Designing a minibinder against a DUF6036 domain-containing protein

Our target is a DUF6036 domain-containing protein from Bacteroidota. The site we are looking at is an exposed strand, together with neighbouring strands, loops and helices that offer both charged and nonpolar side chains.

Here is the target: MPNLFNIDFLEFLQLLDKHEVDYLLVGGYAVILHGYGRSTGDMDLWINKTTQNYNKLKLVYQDFGVPVFSIDDFESEKIDVWSIGIEPRKIEILTKVSGLSFNEAFKNRLFLNLENFKVPYIDFEDLIKNKLTSGRFKDLADIEQLKKLKEN

And here is our starting binder, 90 residues long: MSEEERAVAVAVDAALEAARRRGRSSRPRRIRVRVRRRSSSFEGSSSDAYEVDVTIEDEDGDVSYAVFTLPFEGRMGKGFAIMVLYRDRR

Backbone model:
Amino acid sequence: MPNLFNIDFLEFLQLLDKHEVDYLLVGGYAVILHGYGRSTGDMDLWINKTTQNYNKLKLVYQDFGVPVFSIDDFESEKIDVWSIGIEPRKIEILTKVSGLSFNEAFKNRLFLNLENFKVPYIDFEDLIKNKLTSGRFKDLADIEQLKKLKEN
Amino acid sequence: MSEEERAVAVAVDAALEAARRRGRSSRPRRIRVRVRRRSSSFEGSSSDAYEVDVTIEDEDGDVSYAVFTLPFEGRMGKGFAIMVLYRDRR
């Protein structure tokens, strides 16, 4: 997958690997990795919601040069998303993904091999389950295309 | 464009994206915005954040977000650390 990730995204992923953060690549990049070649946008990362994982993520933020959100905010149920805006793109951090539990999805994870490290990403069936649960028009279109690729 | 104007722009974009994740329309009828400077909830920061209250009106009714944006300058350039809080308005 040459040139899939811009330099900022690649650096962030490398830091997640370095600090051993438990995460999954989800969303649009996961759709691309499962074979539907559409334009990419923001990078969506599903982060396991534990205190240990927060402490590792904090090190990633510090190394990346971004202000760190508090442990209380990380553990809050009121927060939908944390993001890092580097125009025109964003790194999106989620602690909830519709229709899935992190521990089960993490057991099913796949890996994209890069030069120096691996990127864990969501399994095909889990991706489909998430998109069916959300029910958005864009998600239903993604499901249609992914199913066509699987049939071939 | 001023820092505040940029903070508002990124906050509105983040709120719209959060609304789309909750199944709301990508084409709202109206967006209302109020910006204030607030004490940051980002760890280790004594800097004020911009609190941008975003209310999105679409055919399903209103949904509101409080979006905290903290400007930073790091090794990759200028950006914002963003936190999006859902405010339940049914």

Every structure and binding effect you will meet is computed, not measured.

At the start, the binder's fourth strand, from F80 to Y86, makes backbone hydrogen bonds with the target between K78 and G85. On one side, binder F42, L70 and F72 gather around target P67. On the other, the binder's first helix faces target D42, D44, D80, K90 and E92. Each trial alters the best design so far, which we call the current lead, and is compared with it.

Trial 1. We begin with E17->W and V84->W, and the design ranks far lower. In the current lead, helix residue E17 sits near the target's acidic D42 and E92, while V84 pairs with the target strand and rests against V81. With the tryptophans, no reliable binding pose emerges. Their bulk may be hard to fit, but we cannot tell which is responsible. We keep neither.

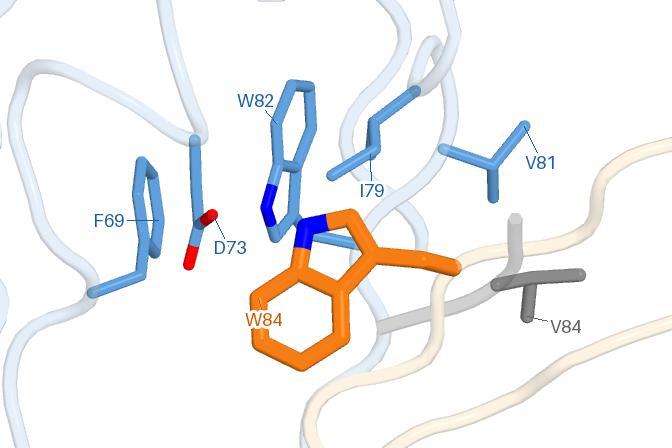
V84->W, with the old side chain in gray, the new one in orange, and target residues including I79, V81 and W82 in blue. Dashes in these pictures mark polar contacts in a single prediction; only those that persist from model to model count as bonds in the text.

Trial 2. A14->E, in the first helix, leaves predicted binding about the same. The alanine has no lasting contact with the target. Glutamate forms a salt bridge with target K90, but binder D13 loses its own bridge to that lysine, and the new charge lies near target E92. This looks like one ion pair traded for another, and the current lead stays.

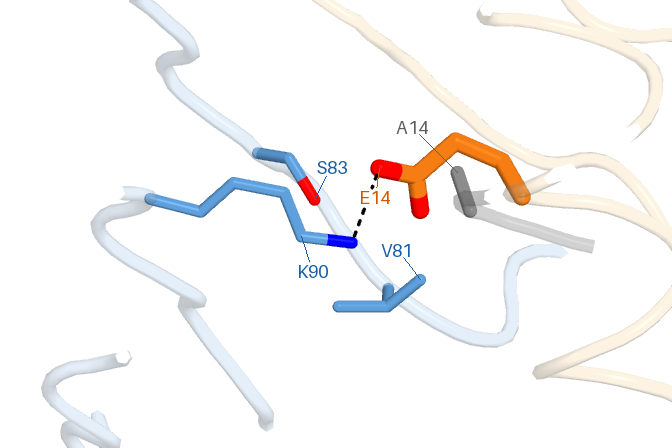
A14->E beside target V81, S83 and K90.

Trial 3. With G23->N, the ranking is essentially unchanged. This loop glycine only grazes target R136, and asparagine finds no steady partner. Elsewhere, binder R24 settles against target G135, while binder D13 loses its salt bridge to K90. These shifts may offset each other, and we keep the glycine.

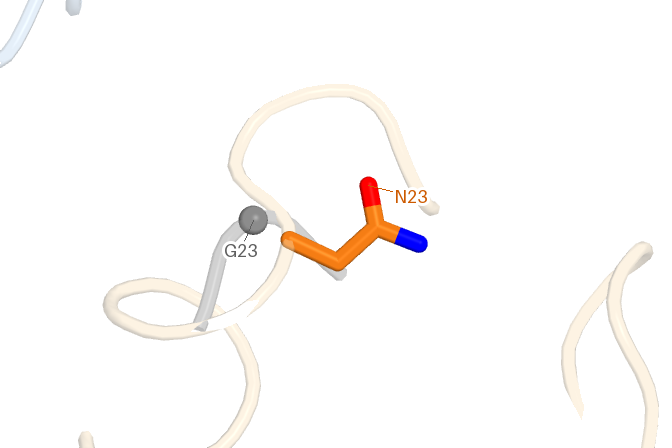
G23->N, with the old binder laid onto the new pose and no target residue close enough to draw.

Trial 4. Together, A18->K and M83->Y give a far poorer predicted binder. Beforehand, helix residue A18 just brushes target D80, and M83, on the fourth strand, lies against target D73, I79 and W82. Afterwards the binder cannot be placed with confidence. Either larger side chain could be crowding the interface, and both changes are dropped.

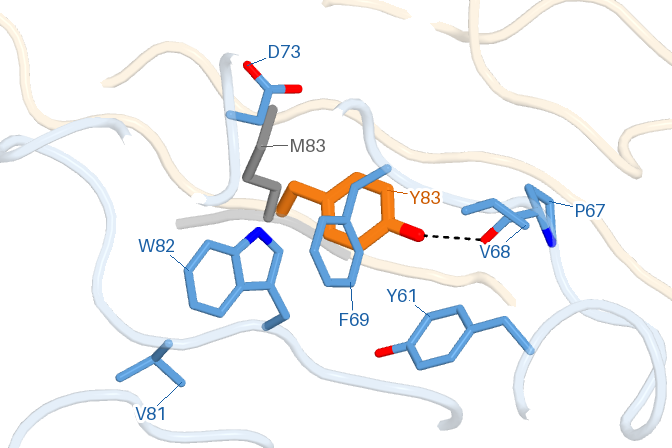
M83->Y among target residues including F69, D73 and W82.

Trial 5. For R22->Q, the predicted effect is roughly neutral. The arginine, in the first helix, forms a salt bridge with target D80, whereas glutamine holds no steady contact. We can infer that this bridge adds little in the present design, as is common for ion pairs exposed to water. R22 stays.

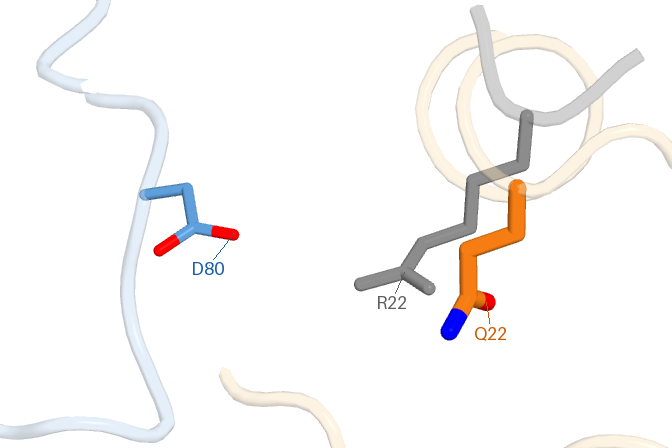
R22->Q next to target D80.

Trial 6. Now take D13->E with E17->R: the design ranks about level with the current lead. The longer acid at position 13 keeps the salt bridge to target K90. At position 17, arginine replaces a like-charge approach to target D42 and E92 with a salt bridge to E92. That sounds favorable, so the contacts do not explain the flat result. Neither change is adopted.

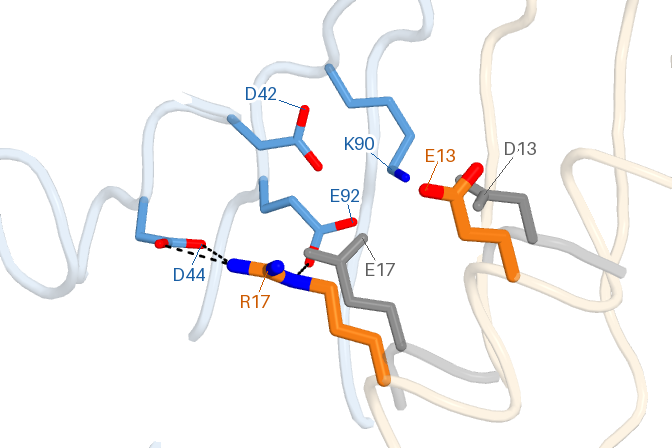
E17->R and D13->E facing target D42, D44, K90 and E92.

Trial 7. With E17->K alone, the binder is predicted to bind more tightly. Where glutamate puts a negative charge beside an acidic cluster, lysine lies along target D42 and E92 and forms salt bridges with D42 and D44. Repulsion has plausibly become attraction. Placement may matter too, since the arginine we just saw bridges only to E92, although its companion change clouds that comparison. The K17 design becomes the current lead.

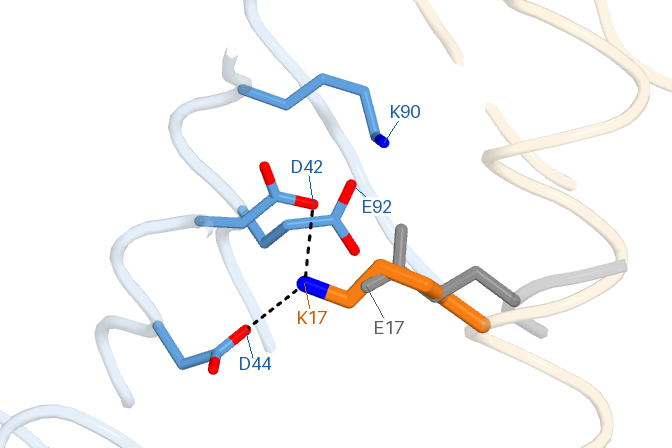
E17->K with target D42, D44, K90 and E92.

Trial 8. I82->L and V84->N, both on the fourth strand, have a strongly negative predicted effect. The original residues make backbone hydrogen bonds with the target strand and lean on its S83 and V81, respectively. The variant has no dependable pose. Isoleucine and valine branch at the beta carbon, which favors strand geometry, so losing that shape may loosen the pairing. We cannot separate the two changes, and we discard both.

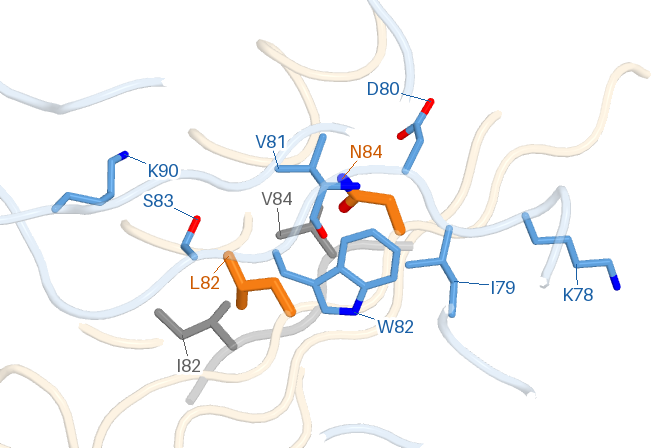
I82->L and V84->N along target K78 to S83, with K90 also drawn.

Trial 9. Combining F72->I with Y86->E makes a poorer predicted binder. On the third strand, F72 covers target V66, P67 and I84, but the smaller isoleucine reaches only P67. Binder A81 also loses touch with that proline, while binder S45 gains it. Position 86 keeps its backbone hydrogen bond to target K78. Thinner nonpolar packing is a reasonable suspect, though the glutamate may contribute. The current lead stands.

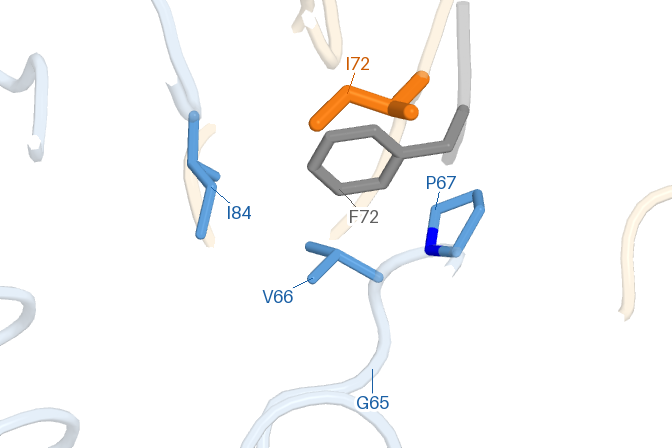
F72->I beside target G65, V66, P67 and I84.

Trial 10. Given V84->M by itself, the design is predicted to bind more weakly. Methionine keeps the backbone hydrogen bonds to target D80 and V81 and still rests on V81, so the contacts offer no clear reason. Perhaps compact, beta-branched valine holds the strand in shape better than a long, flexible side chain does. We retain V84.

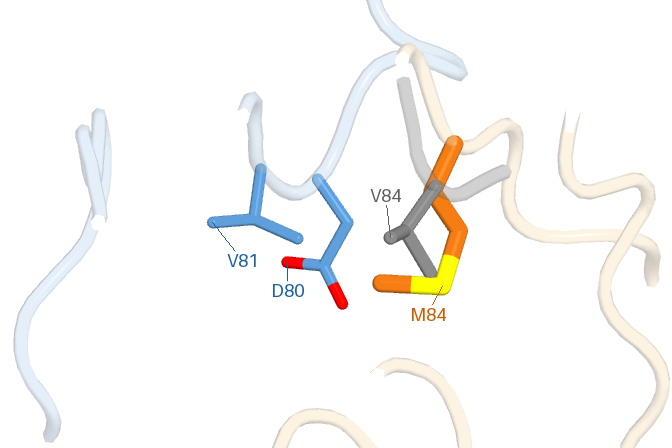
V84->M against target D80 and V81.

Trial 11. When D13->Y accompanies V84->M, the design ranks far lower. In the current lead, D13 bridges to target K90 and sits near D42, while V84 pairs with the target strand. The variant yields no trustworthy pose to inspect. Because the drop exceeds that for methionine alone, tyrosine appears to add a penalty, at least in this combination. Neither change goes forward.

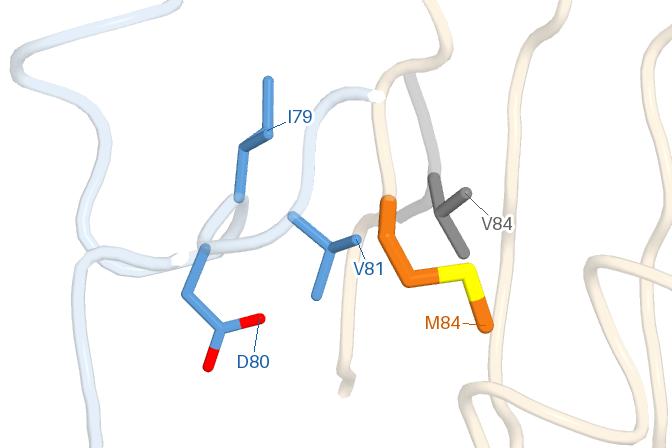
V84->M with target I79, D80 and V81.

Trial 12. E43->V, in a binder loop, makes little difference to predicted binding. Valine gives up the glutamate's hydrogen bond to target Y54 and its salt bridge to K58. It preserves both the backbone hydrogen bond and the packing with target V68, which suggests that these may matter more here than the charge. We stay with E43.

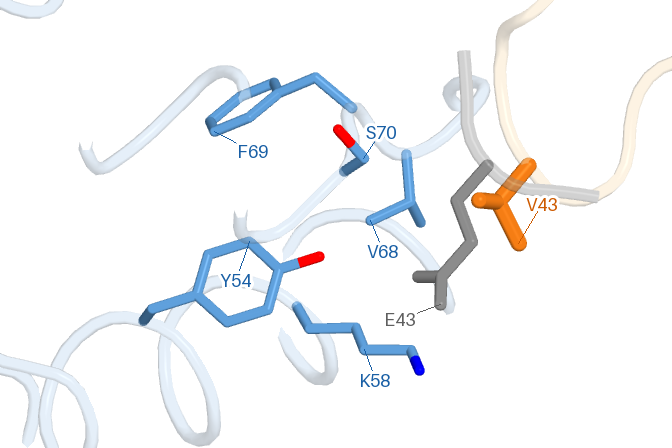
E43->V near target Y54, K58, V68, F69 and S70.

Trial 13. For G79->A with M83->K, both on the fourth strand, the predicted effect is positive. Alanine, like glycine, only skims target G85. Lysine keeps the methionine's contacts with target D73 and W82 and adds a salt bridge to D73: its hydrocarbon stem suits the tryptophan, and its charged tip suits the acid. In the helix, binder K17 gains a bridge to target E92, and binder R20 comes against target R136. It is tempting to credit K83, but neither change is tested alone. Both enter the current lead.

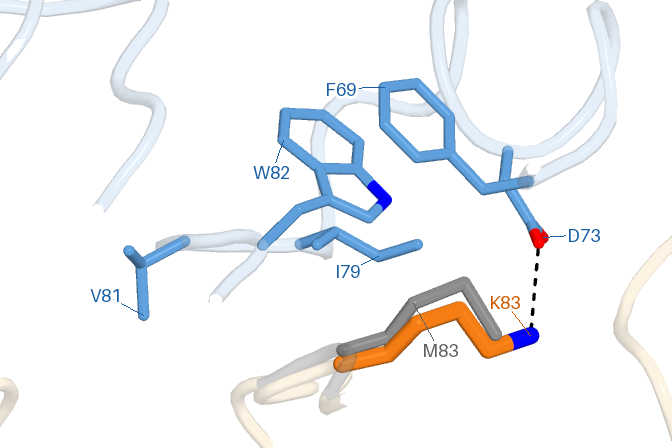
M83->K among target F69, D73, I79, V81 and W82.

Trial 14. Back in the first helix, D13->R produces a better predicted binder. Aspartate bridges to target K90 but also sits near the like charge of D42. Arginine gives up both and lies against target E87, while binder Y65 gains a hydrogen bond to target D80. A positive side chain probably suits this largely acidic surface well enough to outweigh the lost bridge. We carry R13 forward.

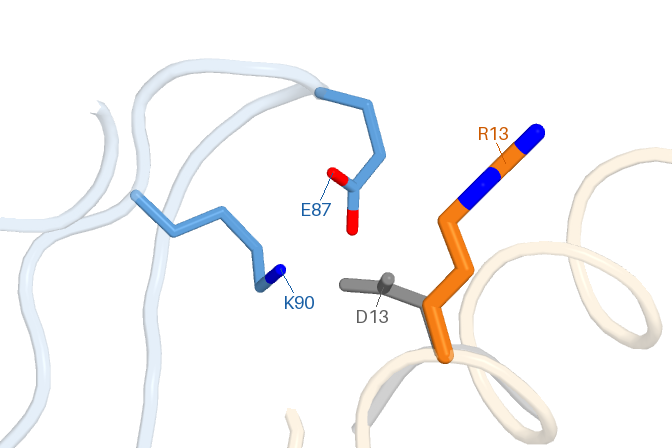
D13->R with target E87 and K90.

Trial 15. With F68->E, on the third strand, the design ranks higher. Neither side chain makes a steady contact with the target, so there is no direct explanation. Elsewhere, binder F42 now meets target F69, and binder K83 meets target I79, which may reflect a small adjustment in how the binder sits. E68 joins the current lead.

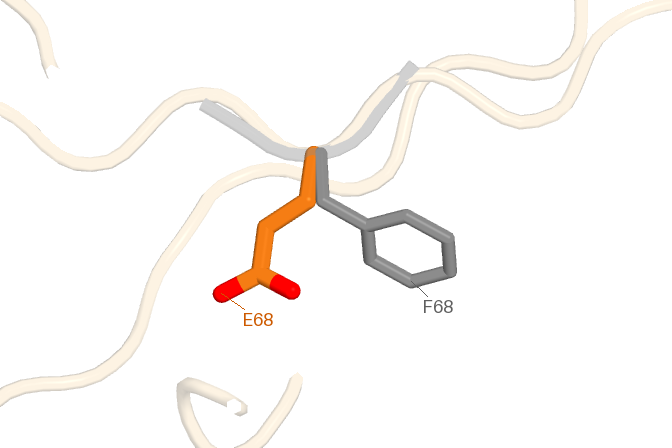
F68->E, with no target residue near enough to draw.

Trial 16. K78->R, on the binder's fourth strand, has no appreciable predicted effect. Both side chains are positive, and both make only glancing contact with target I86. The interface seems indifferent to this conservative swap, and we keep the lysine.

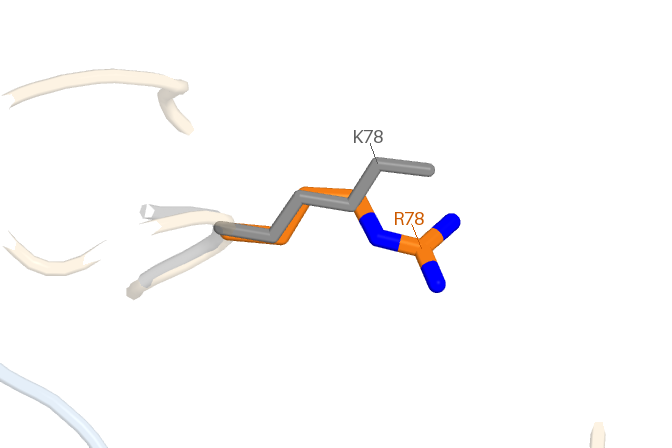
K78->R on the binder, with no target residue within drawing distance.

Trial 17. After R22->Y, the design is predicted to bind far more weakly. Arginine bridges to target D80, despite lying near the positive K96. Tyrosine offers D80 a hydrogen bond instead, while binder R21 loses its salt bridge to target D44 and binder Y65 loses its hydrogen bond to D80. Since glutamine is tolerated here in an earlier design, the missing charge alone is an unlikely explanation. The ring may instead disturb its neighbours. We keep R22.

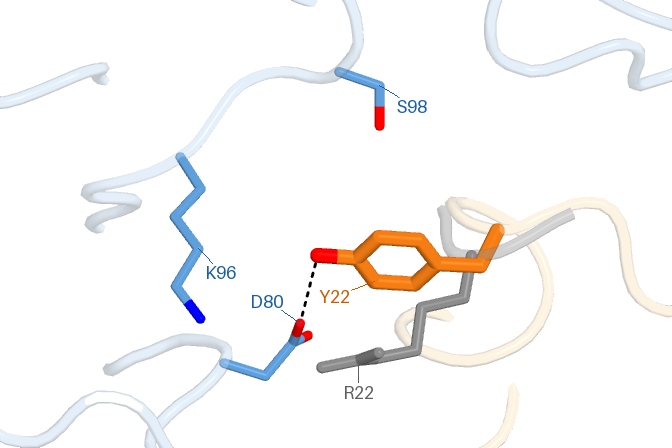
R22->Y beside target D80, K96 and S98.

Our best design, then, is the one from trial 15, carrying D13->R, E17->K, F68->E, G79->A and M83->K. It ranks far higher than the start, and its interface is predicted with confidence.

Here is its sequence: MSEEERAVAVAVRAALKAARRRGRSSRPRRIRVRVRRRSSSFEGSSSDAYEVDVTIEDEDGDVSYAVETLPFEGRMGKAFAIKVLYRDRR

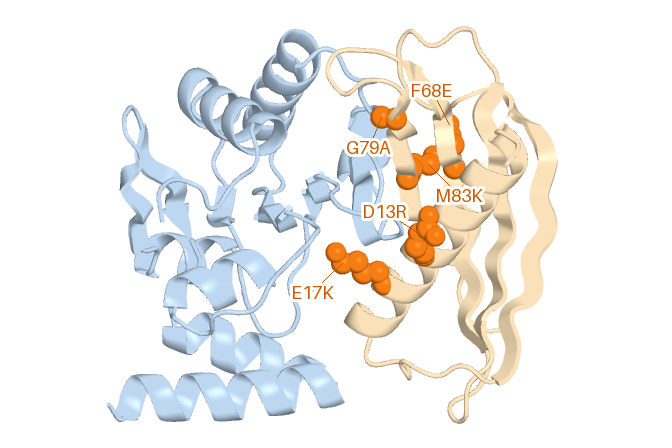
The whole final complex, with the target in pale blue, the binder in pale orange, and side chains that differ from the start as orange spheres.

So what does this target want from a binder? First, the predictions favor a paired strand, held by backbone hydrogen bonds from binder F80, I82, V84 and Y86. Keep a compact, beta-branched residue at 84, since every design that replaces the valine ranks lower. On the same strand, lysine at 83, reaching target D73 and W82, is favored together with alanine at 79.

Second, they favor a positive helix face opposite the target's acids. In the final model, binder R13 pairs with target E87, K17 with D42, D44 and E92, R21 with D44 and E92, and R22 with D80. The evidence is clearest for R13 and K17, each of which improves predicted binding as a single change. Third, the best model keeps nonpolar cover over target P67, supplied by binder F42, L70, F72 and A81. Away from direct contact, glutamate is preferred to phenylalanine at 68, for reasons that remain unclear.

As for what to avoid, be wary of new aromatic rings on the helix face or the pairing strand. Designs that add them at 13, 17, 22, 83 or 84 all rank far lower, although only the one at 22 is tested alone. And judge each salt bridge by its surroundings, because several come and go here with little effect on predicted binding.